The target is a nuclear transport factor 2 family protein from Sphingobacterium: MTTMNYSIAIIQAIHTFVNAADTRNTFVLAAVMHDAYQNIQDGFFEQKGIFIFSKTRYIELIETKRFGGSPRTIKIESIDERGNIAIAKVILESELLHFSSNITLVNENSEWKILYNVPSIRKKS

The starting design is a 67-residue minibinder: MTEEEVQALYDRLMDALEEAARRNPEKYPFKGKRPERRYTKEDLERSIEAMIANPSLARVLREEGLI

The two are predicted to dock like this:
């Protein structure tokens, strides 16, 4: 019997990814991230342009308190699951920021991991 | 559970995971650490749930008899 709900494993991976960054638990964060992870965003604080961060660099930004550390609510708008690849549209909100993220996941060895995060970030009101 | 009990459980789970990573750093190529500040009870509960939900981390925790 096939459920009409999104895969619980994909939802759990997204929640782990967000919550681990929000709590700065980079041990858990690294476990849910694919080794080839890329964070692709337009802008980095006050600097303009495209910034691409590897897994190592993203974790470093969390550890050094440049990223993360603020609780965010999670709203999964959609998950497009195509076999062992999934693309999710996720809205995240912290006290100060609104994130509209496109998150790509891959399933390898029966484990979903975050491969790409492409956020559109803006200050709230 | 009380906040102190949740903190103790979180610490036990993290201790086991960190020891496993220390013994097998190629399996766990991450060099991350617990943050130094304490979290709210809710933050701790979400972190515990995340560790249990992650297949690779949960496997370690099961082998140690913690879940």
């Amino acid at each position: 019997m096939t459920t009409m709900n999104y895969s619980i494993a994909i939802i759990q991976a997204i929640h782990t990814f967000v919550n681990a960054a929000d709590t700065r638990n980079t041990f858990v964060l690294a476990a849910v991230m694919h080794d080839a992870y890329q964070n692709i965003q337009d802008g980095f604080f006050e600097q303009k342009g495209i910034f691409i961060f590897s897994k190592t660099r993203y974790i470093e930004l969390i550890e050094t308190k440049r990223f993360g550390g603020s609780p965010r609510t999670i709203k999964i708008e959609s998950i497009d699951e195509r076999g062992n690849i999934a693309i999710a549209k996720v809205i995240l909100e912290s006290e100060l920021l609104h994130f509209s993220s496109n998150i790509t996941l891959v399933n390898e060895n029966s484990e979903w991991k975050i491969l790409y995060n492409v956020p559109s970030i803006r200050k709230k009101s | 559970m009380t906040e102190e009990e949740v903190q103790a459980l979180y610490d036990r789970l993290m201790d086991a995971l960190e020891e496993a990573a220390r013994r097998n750093p190629e399996k766990y190529p991450f060099k991350g650490k617990r943050p130094e500040r304490r979290y709210t009870k809710e933050d701790l509960e979400r972190s515990i749930e995340a560790m249990i939900a992650n297949p690779s981390l949960a496997r370690v925790l099961r082998e140690e008899g913690l879940i």

The site centers on the target stretch from T23 to A31, which mixes polar side chains with the nonpolar F27, V28, A30 and A31. The binder's first helix lies against target F27, a long loop runs past target T26 and T23, and the second and third helices reach target Q12, T16 and E111. All structures and binding outcomes here are computed, not measured. Each round modifies the best design so far, called the parent sequence.

## Round 1: Positions 30 and 56

What happens with F to Y at position 30 and S to A at position 56?

Prediction: The pair underperforms badly in silico and is dropped. In the parent sequence, loop residue F30 rests on target A30, and S56 in the third helix hydrogen-bonds to target E111. Alanine cannot make that bond, but the variant has no reliable modelled placement, and neither substitution can be blamed alone.

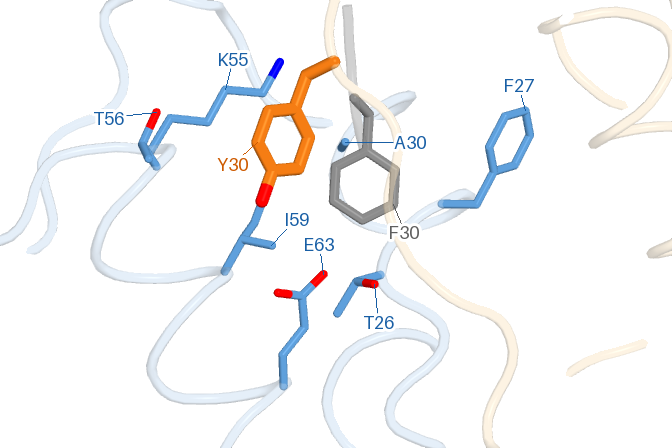
F to Y at position 30, with the old side chain gray, the new one orange and target residues, including T26, F27 and A30, blue. Only one of the repeated predictions is pictured each time, with dashes for its possible hydrogen bonds; the text follows the consensus of the predictions, so the two can differ.

## Round 2: Positions 30 and 39

What if F to Y at position 30 comes with Y to L at position 39?

Prediction: This pair comes out far ahead and forms the new parent sequence. Binder Y30 touches target F27, A30 and A31, where phenylalanine met only A30. Further along the loop, L39 stays against target T23 but gives up tyrosine's hydrogen bond to its backbone. Binder R37 gains a bond to the backbone of target D22, while binder L57 leaves target V28. This round alone cannot divide the credit.

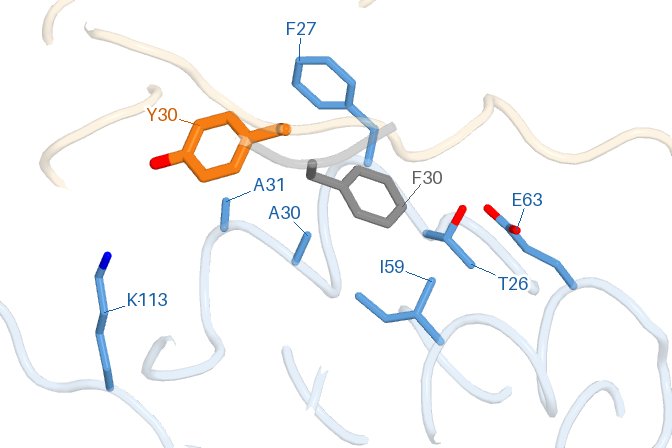
F to Y at position 30, beside target F27, A30 and A31.

## Round 3: Position 18

How does E to M at position 18 fare in the first helix?

Prediction: It is expected to enhance affinity, and M18 is carried forward. Both side chains lie against target F27. A flexible, nonpolar methionine probably suits that aromatic ring better than a charged glutamate does.

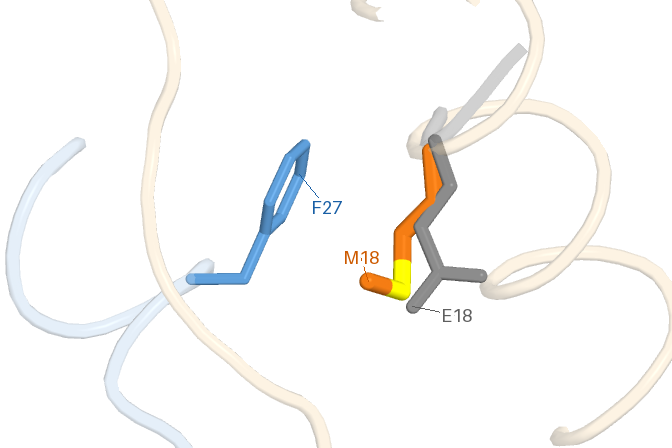
E to M at position 18, next to target F27.

## Round 4: Position 31

What does reversing a loop charge, K to E at position 31, do?

Prediction: The substitution is predicted to impair binding and is not kept. Binder K31 grazes target T26, F27 and A30, whereas glutamate holds no consistent contact. Binder R37 also bonds to the backbone of target G69 and sits near target R24, where the two positive charges may repel.

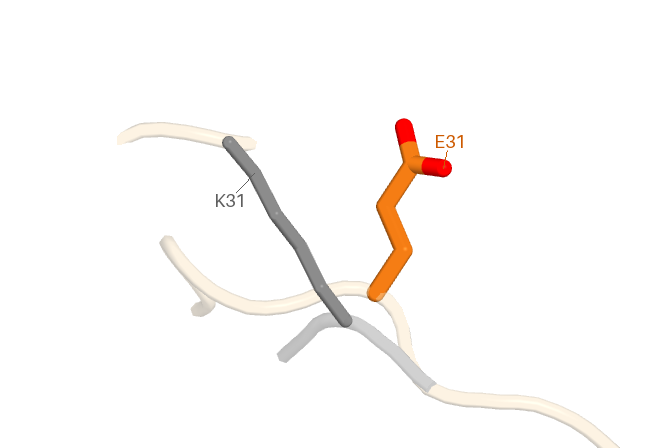
K to E at position 31, with no target residue near enough to draw.

## Round 5: Position 34

How about shortening a loop side chain, with R to A at position 34?

Prediction: The variant falls far behind the parent sequence. Both residues only brush target R24 and N25, so direct contacts explain little. Binder K33 loses touch with target E63, and binder R37 again sits by target R24 and G69, suggesting that R34 helps arrange the loop.

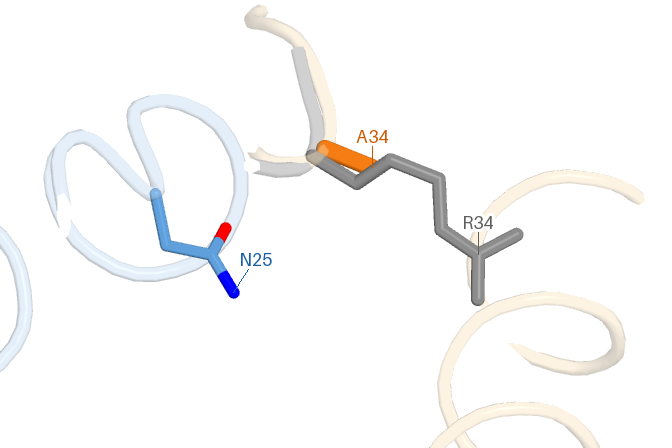
R to A at position 34, near target N25.

## Round 6: Position 32

What follows from adding a methyl group, G to A at position 32?

Prediction: It is predicted to be very harmful, so glycine stays. Binder G32 has only faint contact with target T26, F27 and E63, yet the alanine variant cannot be placed with confidence. The loop may need a backbone shape or a tight fit that favors glycine.

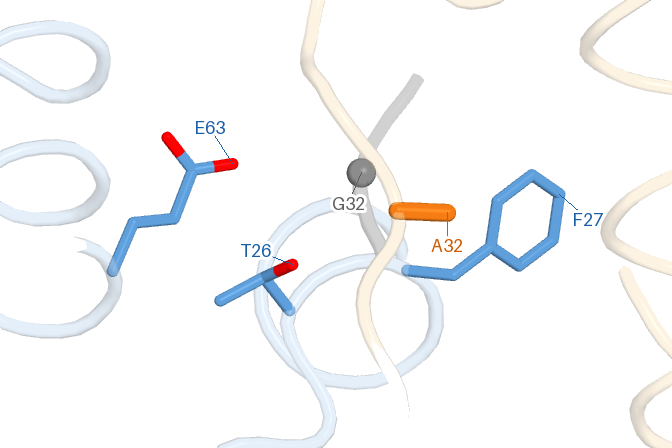
G to A at position 32, among target T26, F27 and E63.

## Round 7: Position 35

How does the loop respond to P to G at position 35?

Prediction: Affinity is expected to drop sharply, and proline is retained. Binder P35 sits against target N25, while glycine merely skims T23, R24 and N25. New contacts appear, including a salt bridge from binder E36 to target R24, but do not compensate. Proline probably supplies rigidity as well as packing.

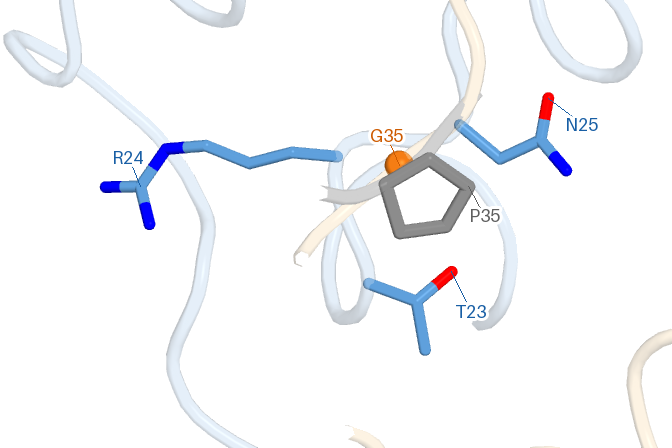
P to G at position 35, alongside target T23, R24 and N25.

## Round 8: Position 50

What is the effect of A to V at position 50, in the second helix?

Prediction: Valine underperforms in silico and is set aside. Either residue contacts target T16, but with valine, binder E36 loses its salt bridge to target K65 and binder R37 approaches target R24. The branched side chain may shift how the binder sits.

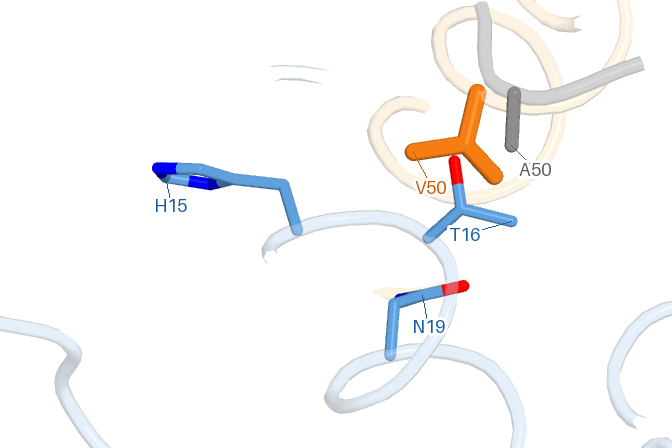
A to V at position 50, near target H15, T16 and N19.

## Round 9: Position 43

What comes of D to G at position 43, also in the second helix?

Prediction: Binding is predicted to suffer greatly, so the parent sequence stands. Binder D43 leans on target T23, and the glycine variant yields no dependable bound arrangement. Removing the side chain and loosening the helix could both contribute.

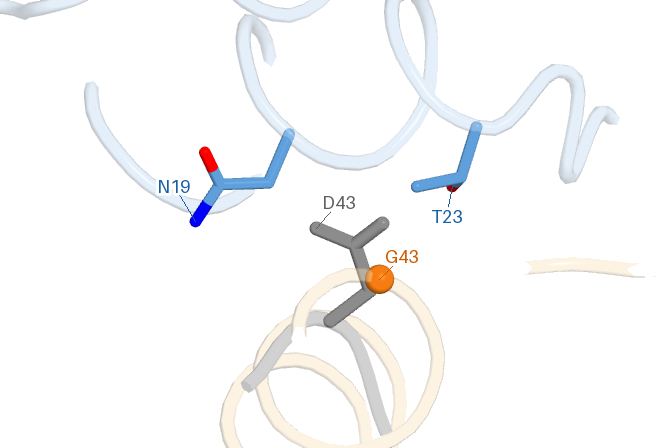
D to G at position 43, beside target N19 and T23.

## Round 10: Position 37

Does R to T at position 37 make a difference?

Prediction: Threonine comes out behind, and arginine stays. From the loop, binder R37 hydrogen-bonds to the backbone of target D22. Threonine makes no lasting contact, presumably because it is too short to reach.

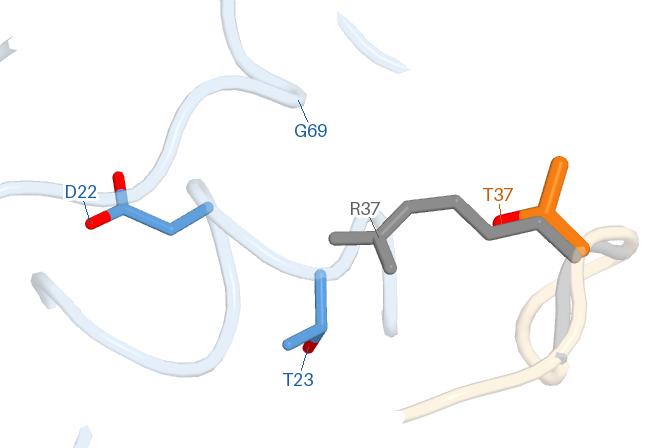
R to T at position 37, with target D22, T23 and G69.

## Round 11: Position 43

What about trading an acid for an amide, D to N at position 43?

Prediction: This is expected to reduce affinity substantially and is discarded. Asparagine still touches target T23, while binder R37 settles against target G69, close to the like charge of target R24. Since size hardly changes, the missing negative charge is a likely cause.

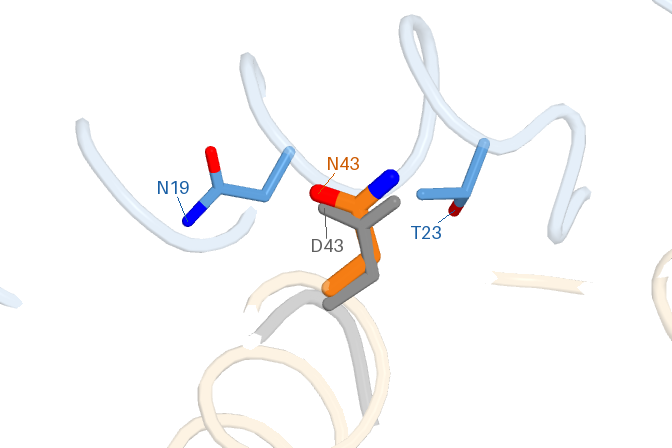
D to N at position 43, near target N19 and T23.

## Round 12: Position 54

How does N to H at position 54, just before the third helix, play out?

Prediction: It is predicted to be harmful and is left out. Binder N54 lightly touches target A31, V32 and E111. Histidine presses against V32 and E111 and hydrogen-bonds to E111 and the A31 backbone. These richer contacts do not explain the result.

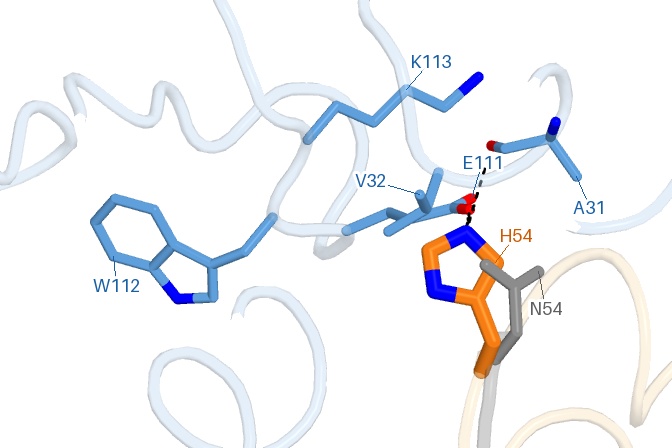
N to H at position 54, among target A31, V32 and E111.

## Round 13: Position 43

What does a large aromatic do, with D to W at position 43?

Prediction: Tryptophan trails the parent sequence by a wide margin in silico. It extends beyond target T23 to N19, D22 and P71, but binder K33 loses its backbone bond to target F27 and its contact with target E63. The added surface apparently cannot repay the lost charge and loop contacts.

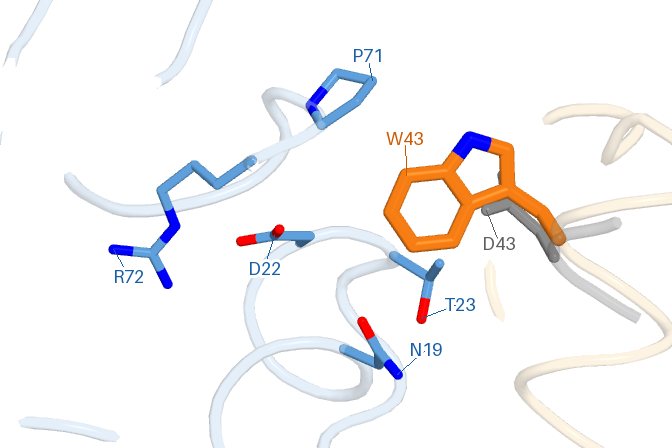
D to W at position 43, with target N19, D22, T23 and P71.

## Round 14: Position 43

And a longer acid, D to E at position 43?

Prediction: Glutamate is predicted to improve binding and joins the parent sequence. It contacts target T23 just as aspartate does, so no new partner accounts for the gain. The extra methylene may position the retained charge more comfortably.

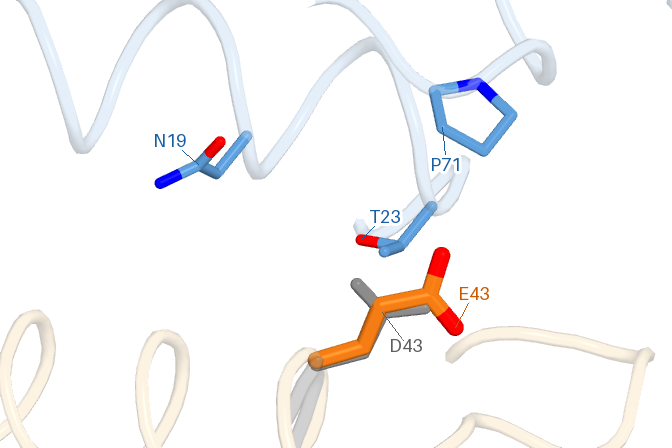
D to E at position 43, near target N19, T23 and P71.

## Round 15: Position 39

What happens when L to Y at position 39 restores the starting residue?

Prediction: The reversal comes out far behind, so leucine remains. Tyrosine keeps the contact with target T23 and adds hydrogen bonds to its side chain and backbone. However, binder K33 loses its backbone-to-backbone bond with target T26, binder P35 leaves target T23, and binder R37 releases target D22. Leucine seems to let the whole loop seat better, which supports a role for it in round 2.

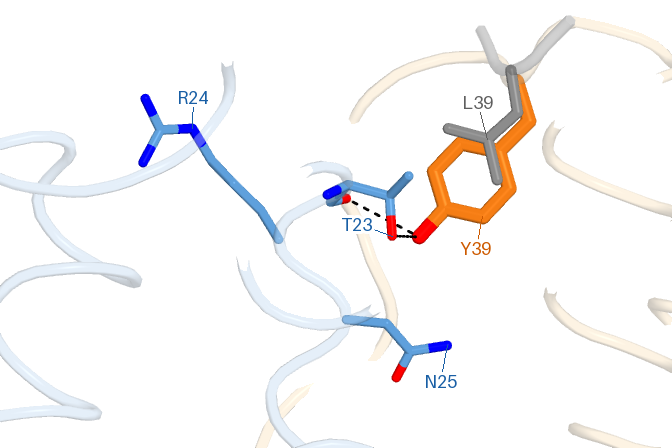
L to Y at position 39, beside target T23, R24 and N25.

## Round 16: Position 17

How does the first helix take L to F at position 17?

Prediction: The substitution is predicted to impair binding severely and is rejected. Both residues meet target F27. Binder M51 gains contact with target V28 while binder P35 loses target T23, so the larger ring may tilt the binder.

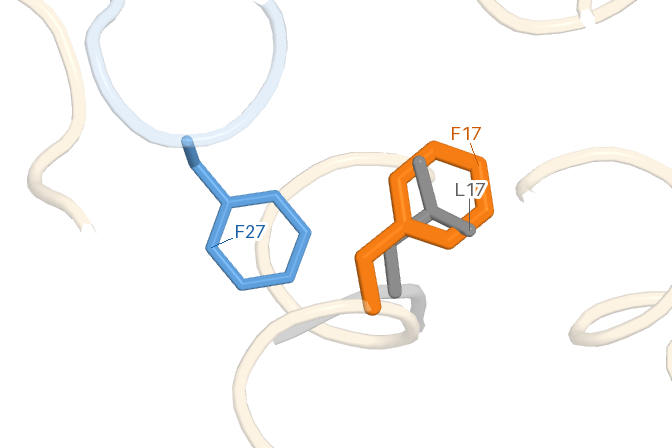
L to F at position 17, next to target F27.

## Round 17: Position 43

What is the result of E to Q at position 43?

Prediction: Glutamine underperforms in silico, and glutamate is kept. Contact with target T23 persists, but binder R37 moves against target G69 and near target R24, as it does with asparagine. Both acid-to-amide comparisons suggest that negative charge matters here, perhaps by steering R37.

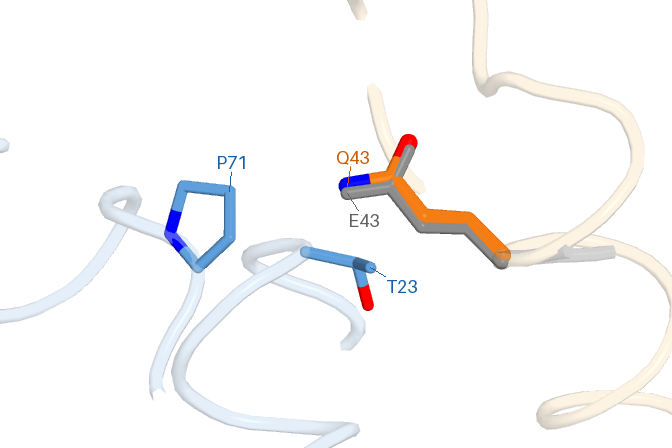
E to Q at position 43, with target T23 and P71.

## Round 18: Positions 43 and 51

How do E to Y at position 43 and M to E at position 51 fare together?

Prediction: They are expected to reduce affinity greatly, and neither is adopted. In the parent sequence, these second-helix residues contact target T23 and graze target V28, respectively. The variant's placement is too uncertain to read. Losing the acid at 43 or putting a charge near a nonpolar valine could be responsible.

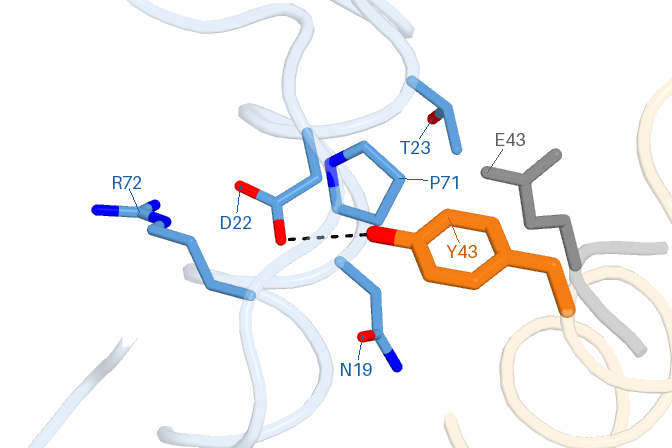
E to Y at position 43, among target N19, D22, T23 and P71.

## Round 19: Position 33

What does K to M at position 33 do in the loop?

Prediction: It is predicted to be harmless but offers no clear gain, so lysine stays. Methionine preserves the backbone hydrogen bonds with target T26 and F27 and the contact with target E63. This position appears to work through its backbone and side-chain packing more than its charge.

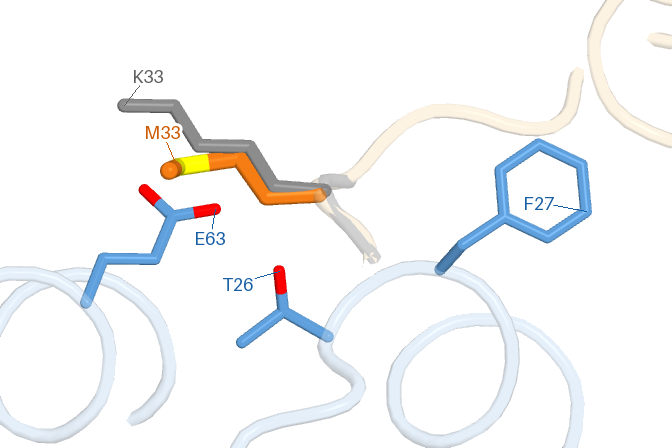
K to M at position 33, beside target T26, F27 and E63.

## The resulting design

The best design overall is: MTEEEVQALYDRLMDALMEAARRNPEKYPYKGKRPERRLTKEELERSIEAMIANPSLARVLREEGLI

It carries E to M at position 18, F to Y at position 30, Y to L at position 39 and D to E at position 43. It far outperforms the starting design in silico, with a confidently modelled interface.

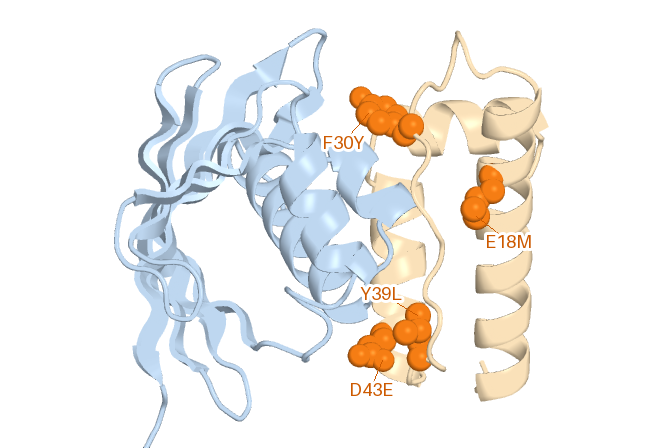
The final complex, with the target pale blue, the binder pale orange and side chains that differ from the start as orange spheres.

## What this target wants

The predictions favor nonpolar, nonaromatic side chains from the first helix around target F27: binder L17, M18 and A21. Binder Y30 covers target A30, though its benefit is never isolated. Against target T23, they favor leucine at 39 and an acid at 43, preferably glutamate. Alanine suits position 50, facing target T16, better than valine. Binder Y10 and S56 supply hydrogen bonds to target N25 and E111, and binder L57 covers target V28 and A31, although none is tested alone.

The shape of the binder's long loop appears just as important. The predictions favor keeping K31, G32, R34 and P35, with R37 reaching the backbone of target D22, while position 33 accepts lysine or methionine. They disfavor phenylalanine at 17, tyrosine at 39, histidine at 54, uncharged residues at 43 and substitutions that bring binder R37 close to target R24. Extra local contacts are no guarantee of better predicted binding, especially when the loop loses its own.